Scientist: Which surface of D-ribose pyranase does this minibinder cover?

Colleague: A patch of loops and neighboring helices, with aromatic rings and prolines among charged side chains. All structures and binding outcomes here are computed, not measured.

Scientist: The target sequence is MKTKGILHNDLSREVARLGHGDMLVITDRGFPFPRHENTVCIDVSVGRNLPRFVDVVKVVLEELEIEKVIIANETKTVSPHIYAELKEVISKVKNKGNDIVEENIPHPEFKDLVLNGALQGKEVKVFVKTGEFTPYANIILVSGVDF

The starting binder, our first baseline, is QYYYEYYRQVAQEMYEFFYENRGSPEVEQYFYEFLYEELGEEYEQLAKDMAEDMVDAGEQFLREYGEEEGEEYGIEYIFQFNLFPARAEAERNQ

The predicted pose of the binder on its target:
Amino acid sequence: MKTKGILHNDLSREVARLGHGDMLVITDRGFPFPRHENTVCIDVSVGRNLPRFVDVVKVVLEELEIEKVIIANETKTVSPHIYAELKEVISKVKNKGNDIVEENIPHPEFKDLVLNGALQGKEVKVFVKTGEFTPYANIILVSGVDF
Amino acid sequence: QYYYEYYRQVAQEMYEFFYENRGSPEVEQYFYEFLYEELGEEYEQLAKDMAEDMVDAGEQFLREYGEEEGEEYGIEYIFQFNLFPARAEAERNQ
């Protein structure tokens, strides 16, 4: 029985398939799904605030090496407690070699990238929806290399 | 605490308007006007973006959960958005 790391079968599979520069998106419950099939969409919601956004981020970061995160400016302004929790989770990530870069962009730009980026040839590979009811609880994880 | 009760009641009223007028651009305009009045000119672009996001979420919840659960989740999500105006109002009164 697998007892640690990502236990969700589909999510574990998709994380294993990510290459350098590929994007994995994790969102709150209210963020819309991409309406195309170029991004693999995984809904891990069980109930209201279950799982919480930051808990899913934490588990993914146990198994995914990242080089950059993209976070909407509005996460900091509108949902500062979520942003603080997110920064705490990221601060504990053990990356080989380099610090994780944070890029902040307006939420409309973030939303367009997540929903339409794969149609425009960008590497938006995986979209993970959580049970989180806090608005703007969203992040793009950009896969790095462990060497 | 009475600010949170006010903003919860407002969320119910906002959802009711959304539901009765779903698909109309009037919904997003109504949400924007409420947020703009609560937050002021400094937050004009944020109010526009929040209004769009609330409409999108309400439509998604109706599609995914149907009318009863969609209403429950839609009202709750709008209320979570309204916590930001509530905080801004509390800060102005200090």

How does the binder mutation E64D fare?

Colleague: Predicted affinity decreases sharply. Glu64, on the binder's helix 3, forms a salt bridge with the target's Arg29. Aspartate keeps the charge but may lack the reach, and no reliable pose emerges.

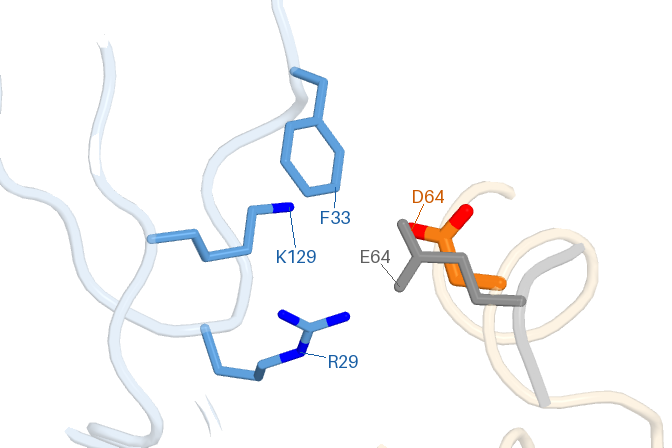
E64D overlaid on the earlier pose near target Arg29, Phe33 and Lys129, with the old side chain gray, the new orange and target residues blue. These views use one predicted model apiece and draw its polar contacts as dashes; the text follows the consensus of the predictions, so the two can differ.

Scientist: What about Y77F with F81K?

Colleague: That design comes out far behind in the prediction. On helix 4, Tyr77 hydrogen-bonds to the target's Asp28 and rests against Gly30, Phe133 and Pro135, while Phe81 covers the target's Pro135 and Tyr136. Removing the hydroxyl or putting charge on that nonpolar patch could explain the uncertain placement.

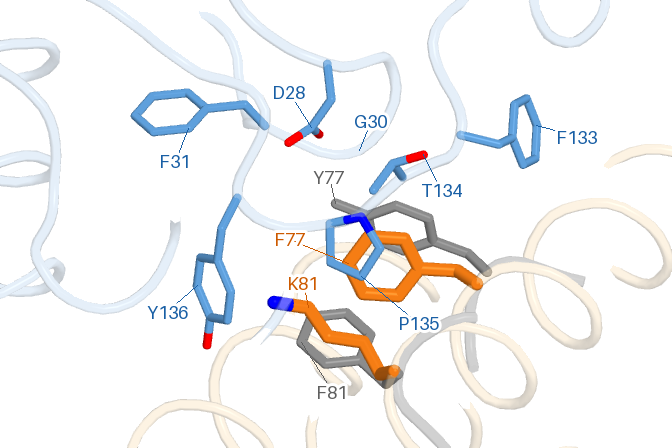
Y77F and F81K overlaid on the earlier pose near target Asp28, Phe133, Pro135 and Tyr136.

Scientist: And M14F with Q60E?

Colleague: They are expected to hurt badly. Met14, on helix 1, has no lasting target contact. Gln60, on helix 3, hydrogen-bonds to the target's Lys129 and the backbone of Arg29 and Gly30. Without a dependable new pose, neither mutation can be singled out.

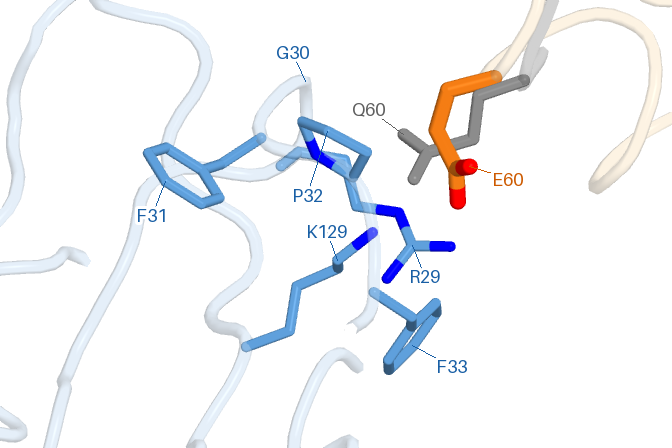
Q60E overlaid on the earlier pose near target Arg29, Gly30 and Lys129.

Scientist: D49T with Y77S?

Colleague: The pair is computed to be strongly unfavorable, with no settled pose. Threonine removes a helix 3 charge near the target's Glu74, but serine gives up Tyr77's ring and its reach to the target's Asp28, plausibly the greater cost.

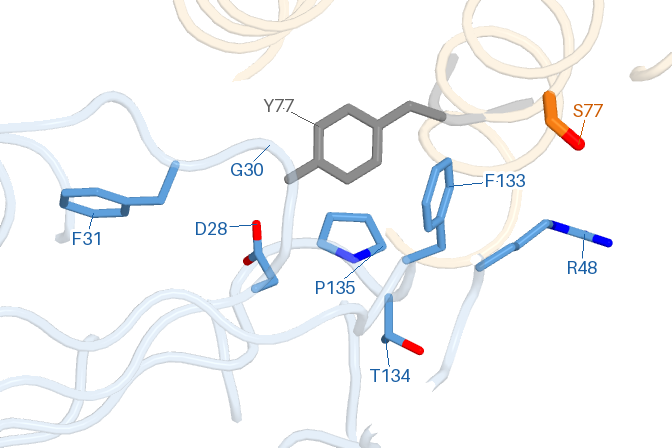
Y77S overlaid on the earlier pose near target Asp28, Gly30, Phe133 and Pro135.

Scientist: What does N82L do?

Colleague: Predicted affinity increases, making this the baseline. Neither side chain at this helix 4 position steadily touches the target. Gln60 trades its hydrogen bonds to the target's Gly30 and Lys129 for contact with Phe33. The contacts don't explain the gain, though leucine may stabilize the helix.

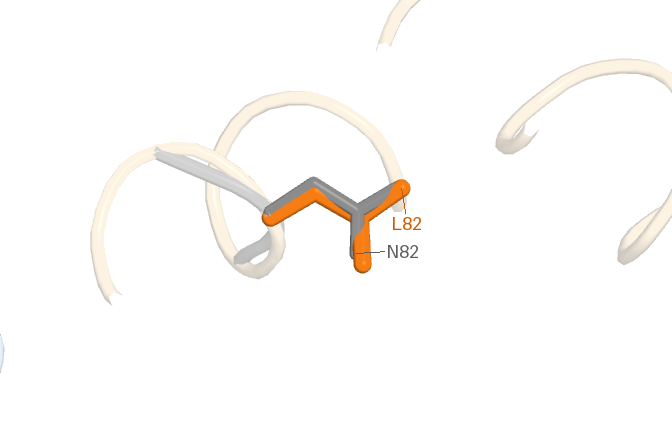
N82L, with no target residue close enough to draw.

Scientist: Next, A57Y with E64D?

Colleague: This design comes out behind in the prediction. Ala57, on helix 3, only grazes the target's Gly30, whereas tyrosine lies against Gly30 and Phe31. But Asp64 loses the salt bridge to the target's Arg29, and the binder's Arg87 lets go of the target's Thr77 and Pro80. Those losses may outweigh the added packing.

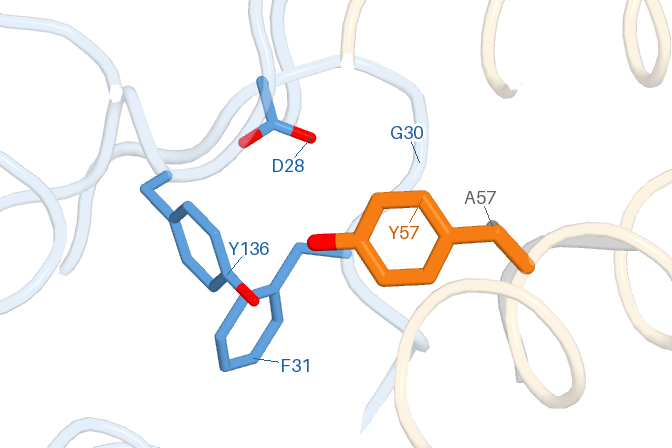
A57Y near target Asp28, Gly30, Phe31 and Tyr136.

Scientist: E52Q with Q80Y?

Colleague: They are predicted to diminish binding greatly, leaving the placement unresolved. Glu52, on helix 3, just brushes the target's Lys111, and Gln80, on helix 4, rests on the target's Pro135. Lost charge or a crowding ring could be responsible.

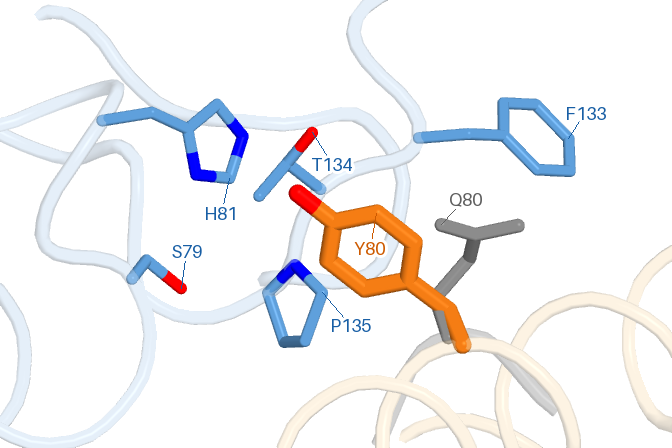
Q80Y overlaid on the earlier pose near target Phe133, Thr134 and Pro135.

Scientist: How about Y77A with R87Y?

Colleague: Predicted affinity decreases steeply. Alanine retains only a faint touch on the target's Phe133, with no bond to Asp28. Further along helix 4, Tyr87 loses arginine's hydrogen bond to the target's Thr77 backbone and its contact with Pro80. Both losses probably contribute.

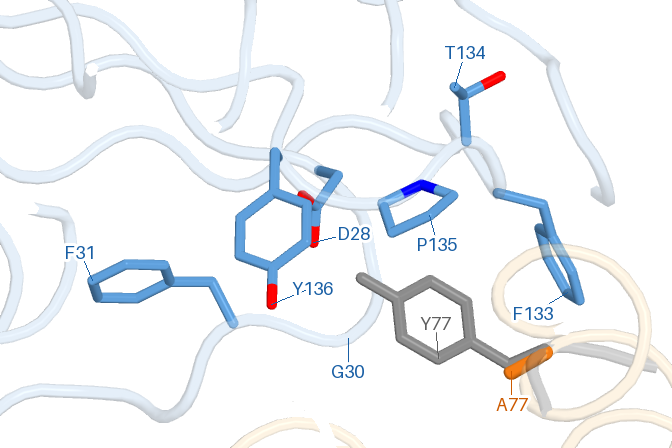
Y77A near target Asp28, Gly30, Phe133 and Pro135.

Scientist: And Q80W alone?

Colleague: It is computed to be unfavorable. Tryptophan lies on the target's Phe133 and Thr134 instead of Pro135, while the binder's Phe61 loses Phe133 and Gln60 loses the target's Phe33. A bulky ring here seems to displace its neighbors.

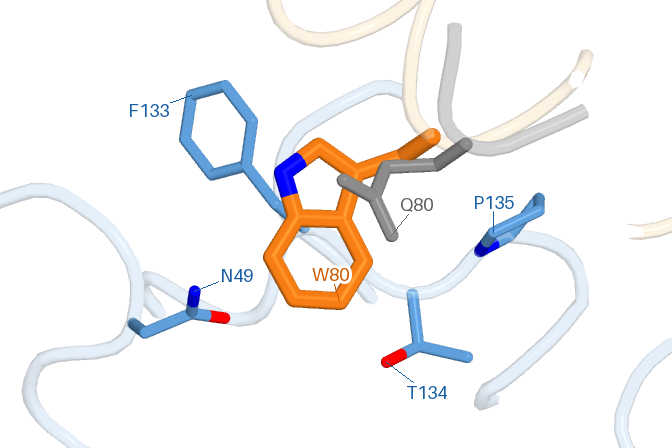
Q80W near target Phe133, Thr134 and Pro135.

Scientist: What happens with D49I and Q60E?

Colleague: They are expected to help, and both join the baseline. Ile49 replaces a negative charge beside the target's Glu74 with nonpolar packing on Glu74 and Pro108. Glu60 pairs with the target's Lys129, touches Pro32 and hydrogen-bonds to the Phe33 backbone, and the binder's Glu64 also reaches Lys129. Either mutation could account for the gain. Q60E's earlier setback may therefore reflect M14F or the different baseline.

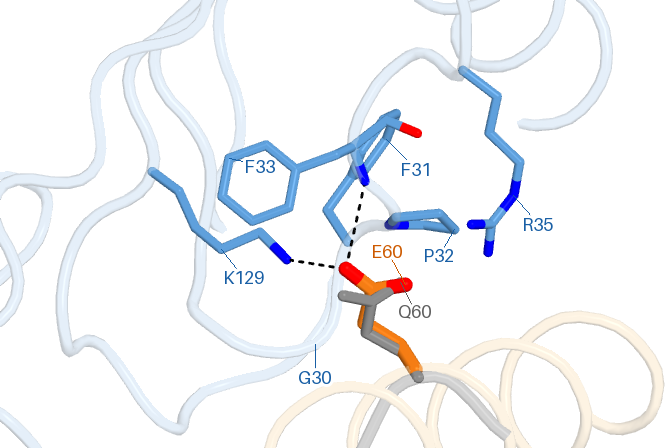
Q60E near target Pro32, Phe33, Arg35 and Lys129.

Scientist: R63E with E64Q?

Colleague: Predicted affinity is essentially unchanged, so the baseline stays. On helix 3, Glu63 turns a like-charge encounter with the target's Arg35 into a salt bridge. Gln64 exchanges salt bridges to the target's Arg29 and Lys129 for a hydrogen bond to Arg29 and contact with Phe33. The effects may cancel.

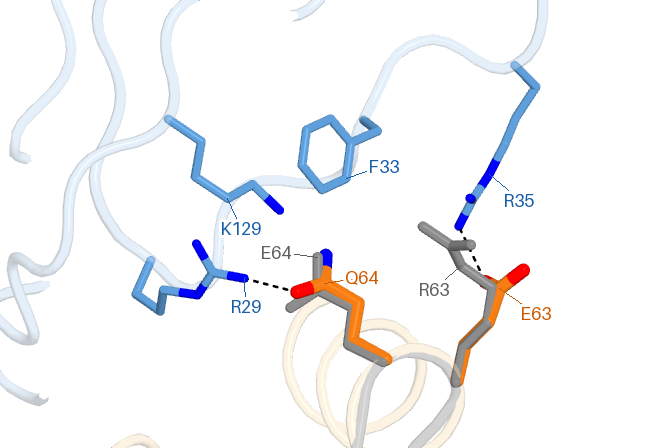
R63E and E64Q near target Arg29, Phe33, Arg35 and Lys129.

Scientist: I49F with Y77V?

Colleague: The prediction puts this design far behind. Phe49 keeps the target's Pro108 but loses Glu74. Val77 scarcely reaches the target's Phe133 and abandons Asp28, Gly30 and Pro135. Valine is probably too short to fill tyrosine's place.

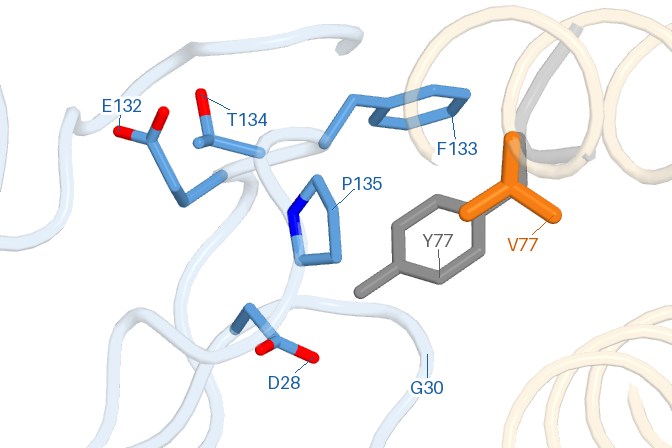
Y77V near target Asp28, Gly30, Phe133 and Pro135.

Scientist: And I49H with R63E?

Colleague: Together they are predicted to diminish binding. His49 stays on the target's Pro108 and hydrogen-bonds to Glu74 instead of packing against it, while Glu63 again pairs with the target's Arg35. The new polar contacts may not repay the loss of isoleucine's nonpolar fit.

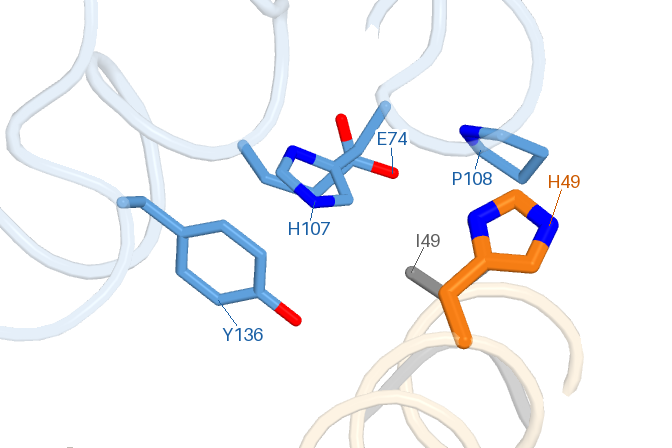
I49H near target Glu74, His107, Pro108 and Tyr136.

Scientist: What of F61D with R87S?

Colleague: This is expected to hurt severely, and no trustworthy pose results. Phe61, on helix 3, lies across the target's Arg29, Gly30 and Phe133, where a small charged group is probably a poor substitute. Serine is also unlikely to keep Arg87's hydrogen bond to the target's Val78 backbone.

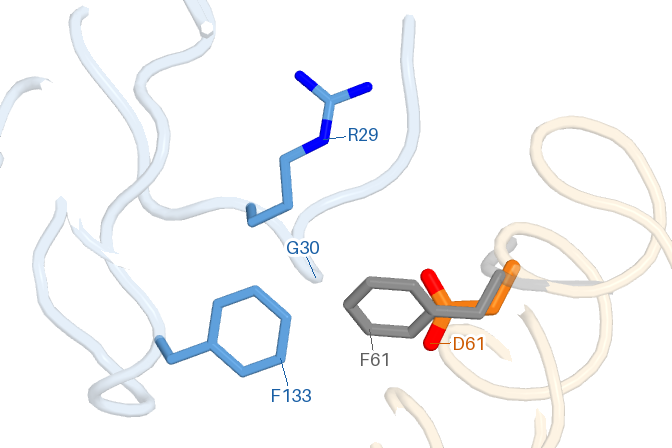
F61D overlaid on the earlier pose near target Arg29, Gly30 and Phe133.

Scientist: I49V with R63W?

Colleague: The design comes out about level in the prediction and isn't kept. Valine preserves isoleucine's contacts with the target's Glu74 and Pro108, and tryptophan rests against the target's Arg35 instead of opposing its charge. Both seem tolerated.

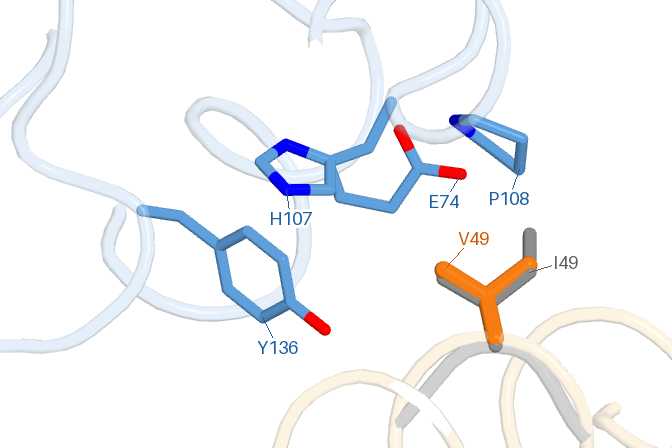
I49V near target Glu74, His107, Pro108 and Tyr136.

Scientist: E60M with F61Y?

Colleague: Predicted affinity decreases. Tyr61 keeps phenylalanine's contacts and adds a hydrogen bond to the target's Gly30 backbone. Met60, however, merely rests on that glycine, and both positions 60 and 64 lose their salt bridges to the target's Lys129. The missing charge is the likelier cause.

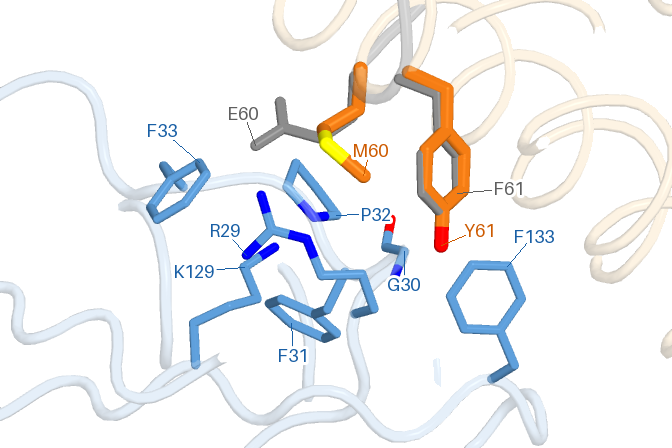
E60M and F61Y near target Gly30, Pro32, Phe33, Lys129 and Phe133.

Scientist: F61M with Y77E?

Colleague: These are computed to be highly unfavorable, with no clear placement. Both rings that met the target's Gly30 and Phe133 are gone, and glutamate may be repelled by the target's Asp28.

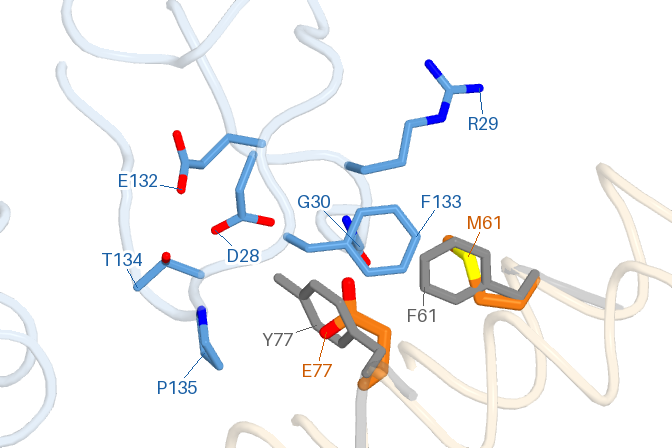
F61M and Y77E overlaid on the earlier pose near target Asp28, Gly30 and Phe133.

Scientist: And F81H with A88V?

Colleague: They are predicted to boost binding, so both are kept. His81 holds on to the target's Pro135 but loses Tyr136. Position 88, also on helix 4, makes no steady target contact before or after. The binder's Ile49 and Asp53 now reach the target's His107, and Tyr77 packs against the target's Asp28. A subtle repositioning may help, but neither mutation can be credited alone.

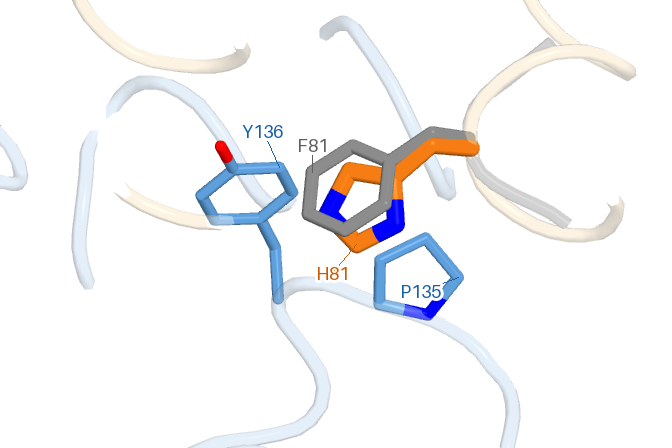
F81H near target Pro135 and Tyr136.

Scientist: Which design is best overall?

Colleague: That one, with D49I, Q60E, F81H, N82L and A88V. It comes out far ahead of the start in the prediction, with a confidently modelled interface. Its sequence is QYYYEYYRQVAQEMYEFFYENRGSPEVEQYFYEFLYEELGEEYEQLAKIMAEDMVDAGEEFLREYGEEEGEEYGIEYIFQHLLFPARVEAERNQ

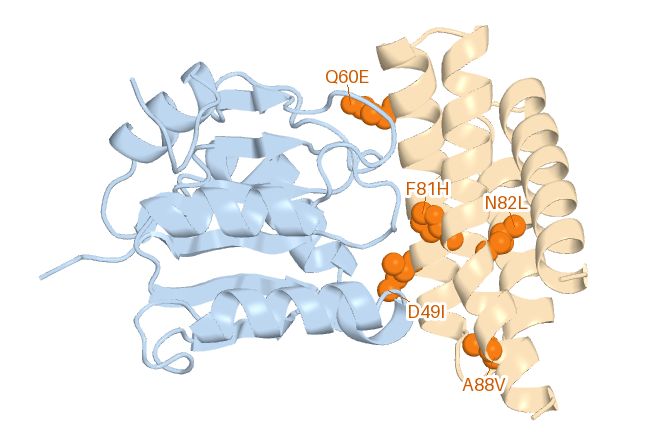
The final complex, with the target pale blue, the binder pale orange and side chains that differ from the start as orange spheres.

Scientist: So what does this target want from a binder?

Colleague: The predictions favor aromatic rings at binder positions 61 and 77, over the target's Gly30 and Phe133, with Tyr77 bonding to Asp28. Every design replacing that tyrosine falls far behind, though each carries a second mutation. They also favor glutamates at 60 and 64, facing the target's Lys129 and Arg29, and a branched nonpolar residue at 49, against the target's Glu74 and Pro108.

Around these, the binder's Asp53 and Asp56 pair with the target's Lys111, Glu76 pairs with the target's Arg48, and Phe84 and Arg87 hold the target's Thr77 and Val78. Histidine appears acceptable at 81, and leucine is favored at 82, away from the target. The predictions argue against shortening Glu64 to aspartate, putting bulky rings at 80, and placing small or acidic side chains at 61 or 77.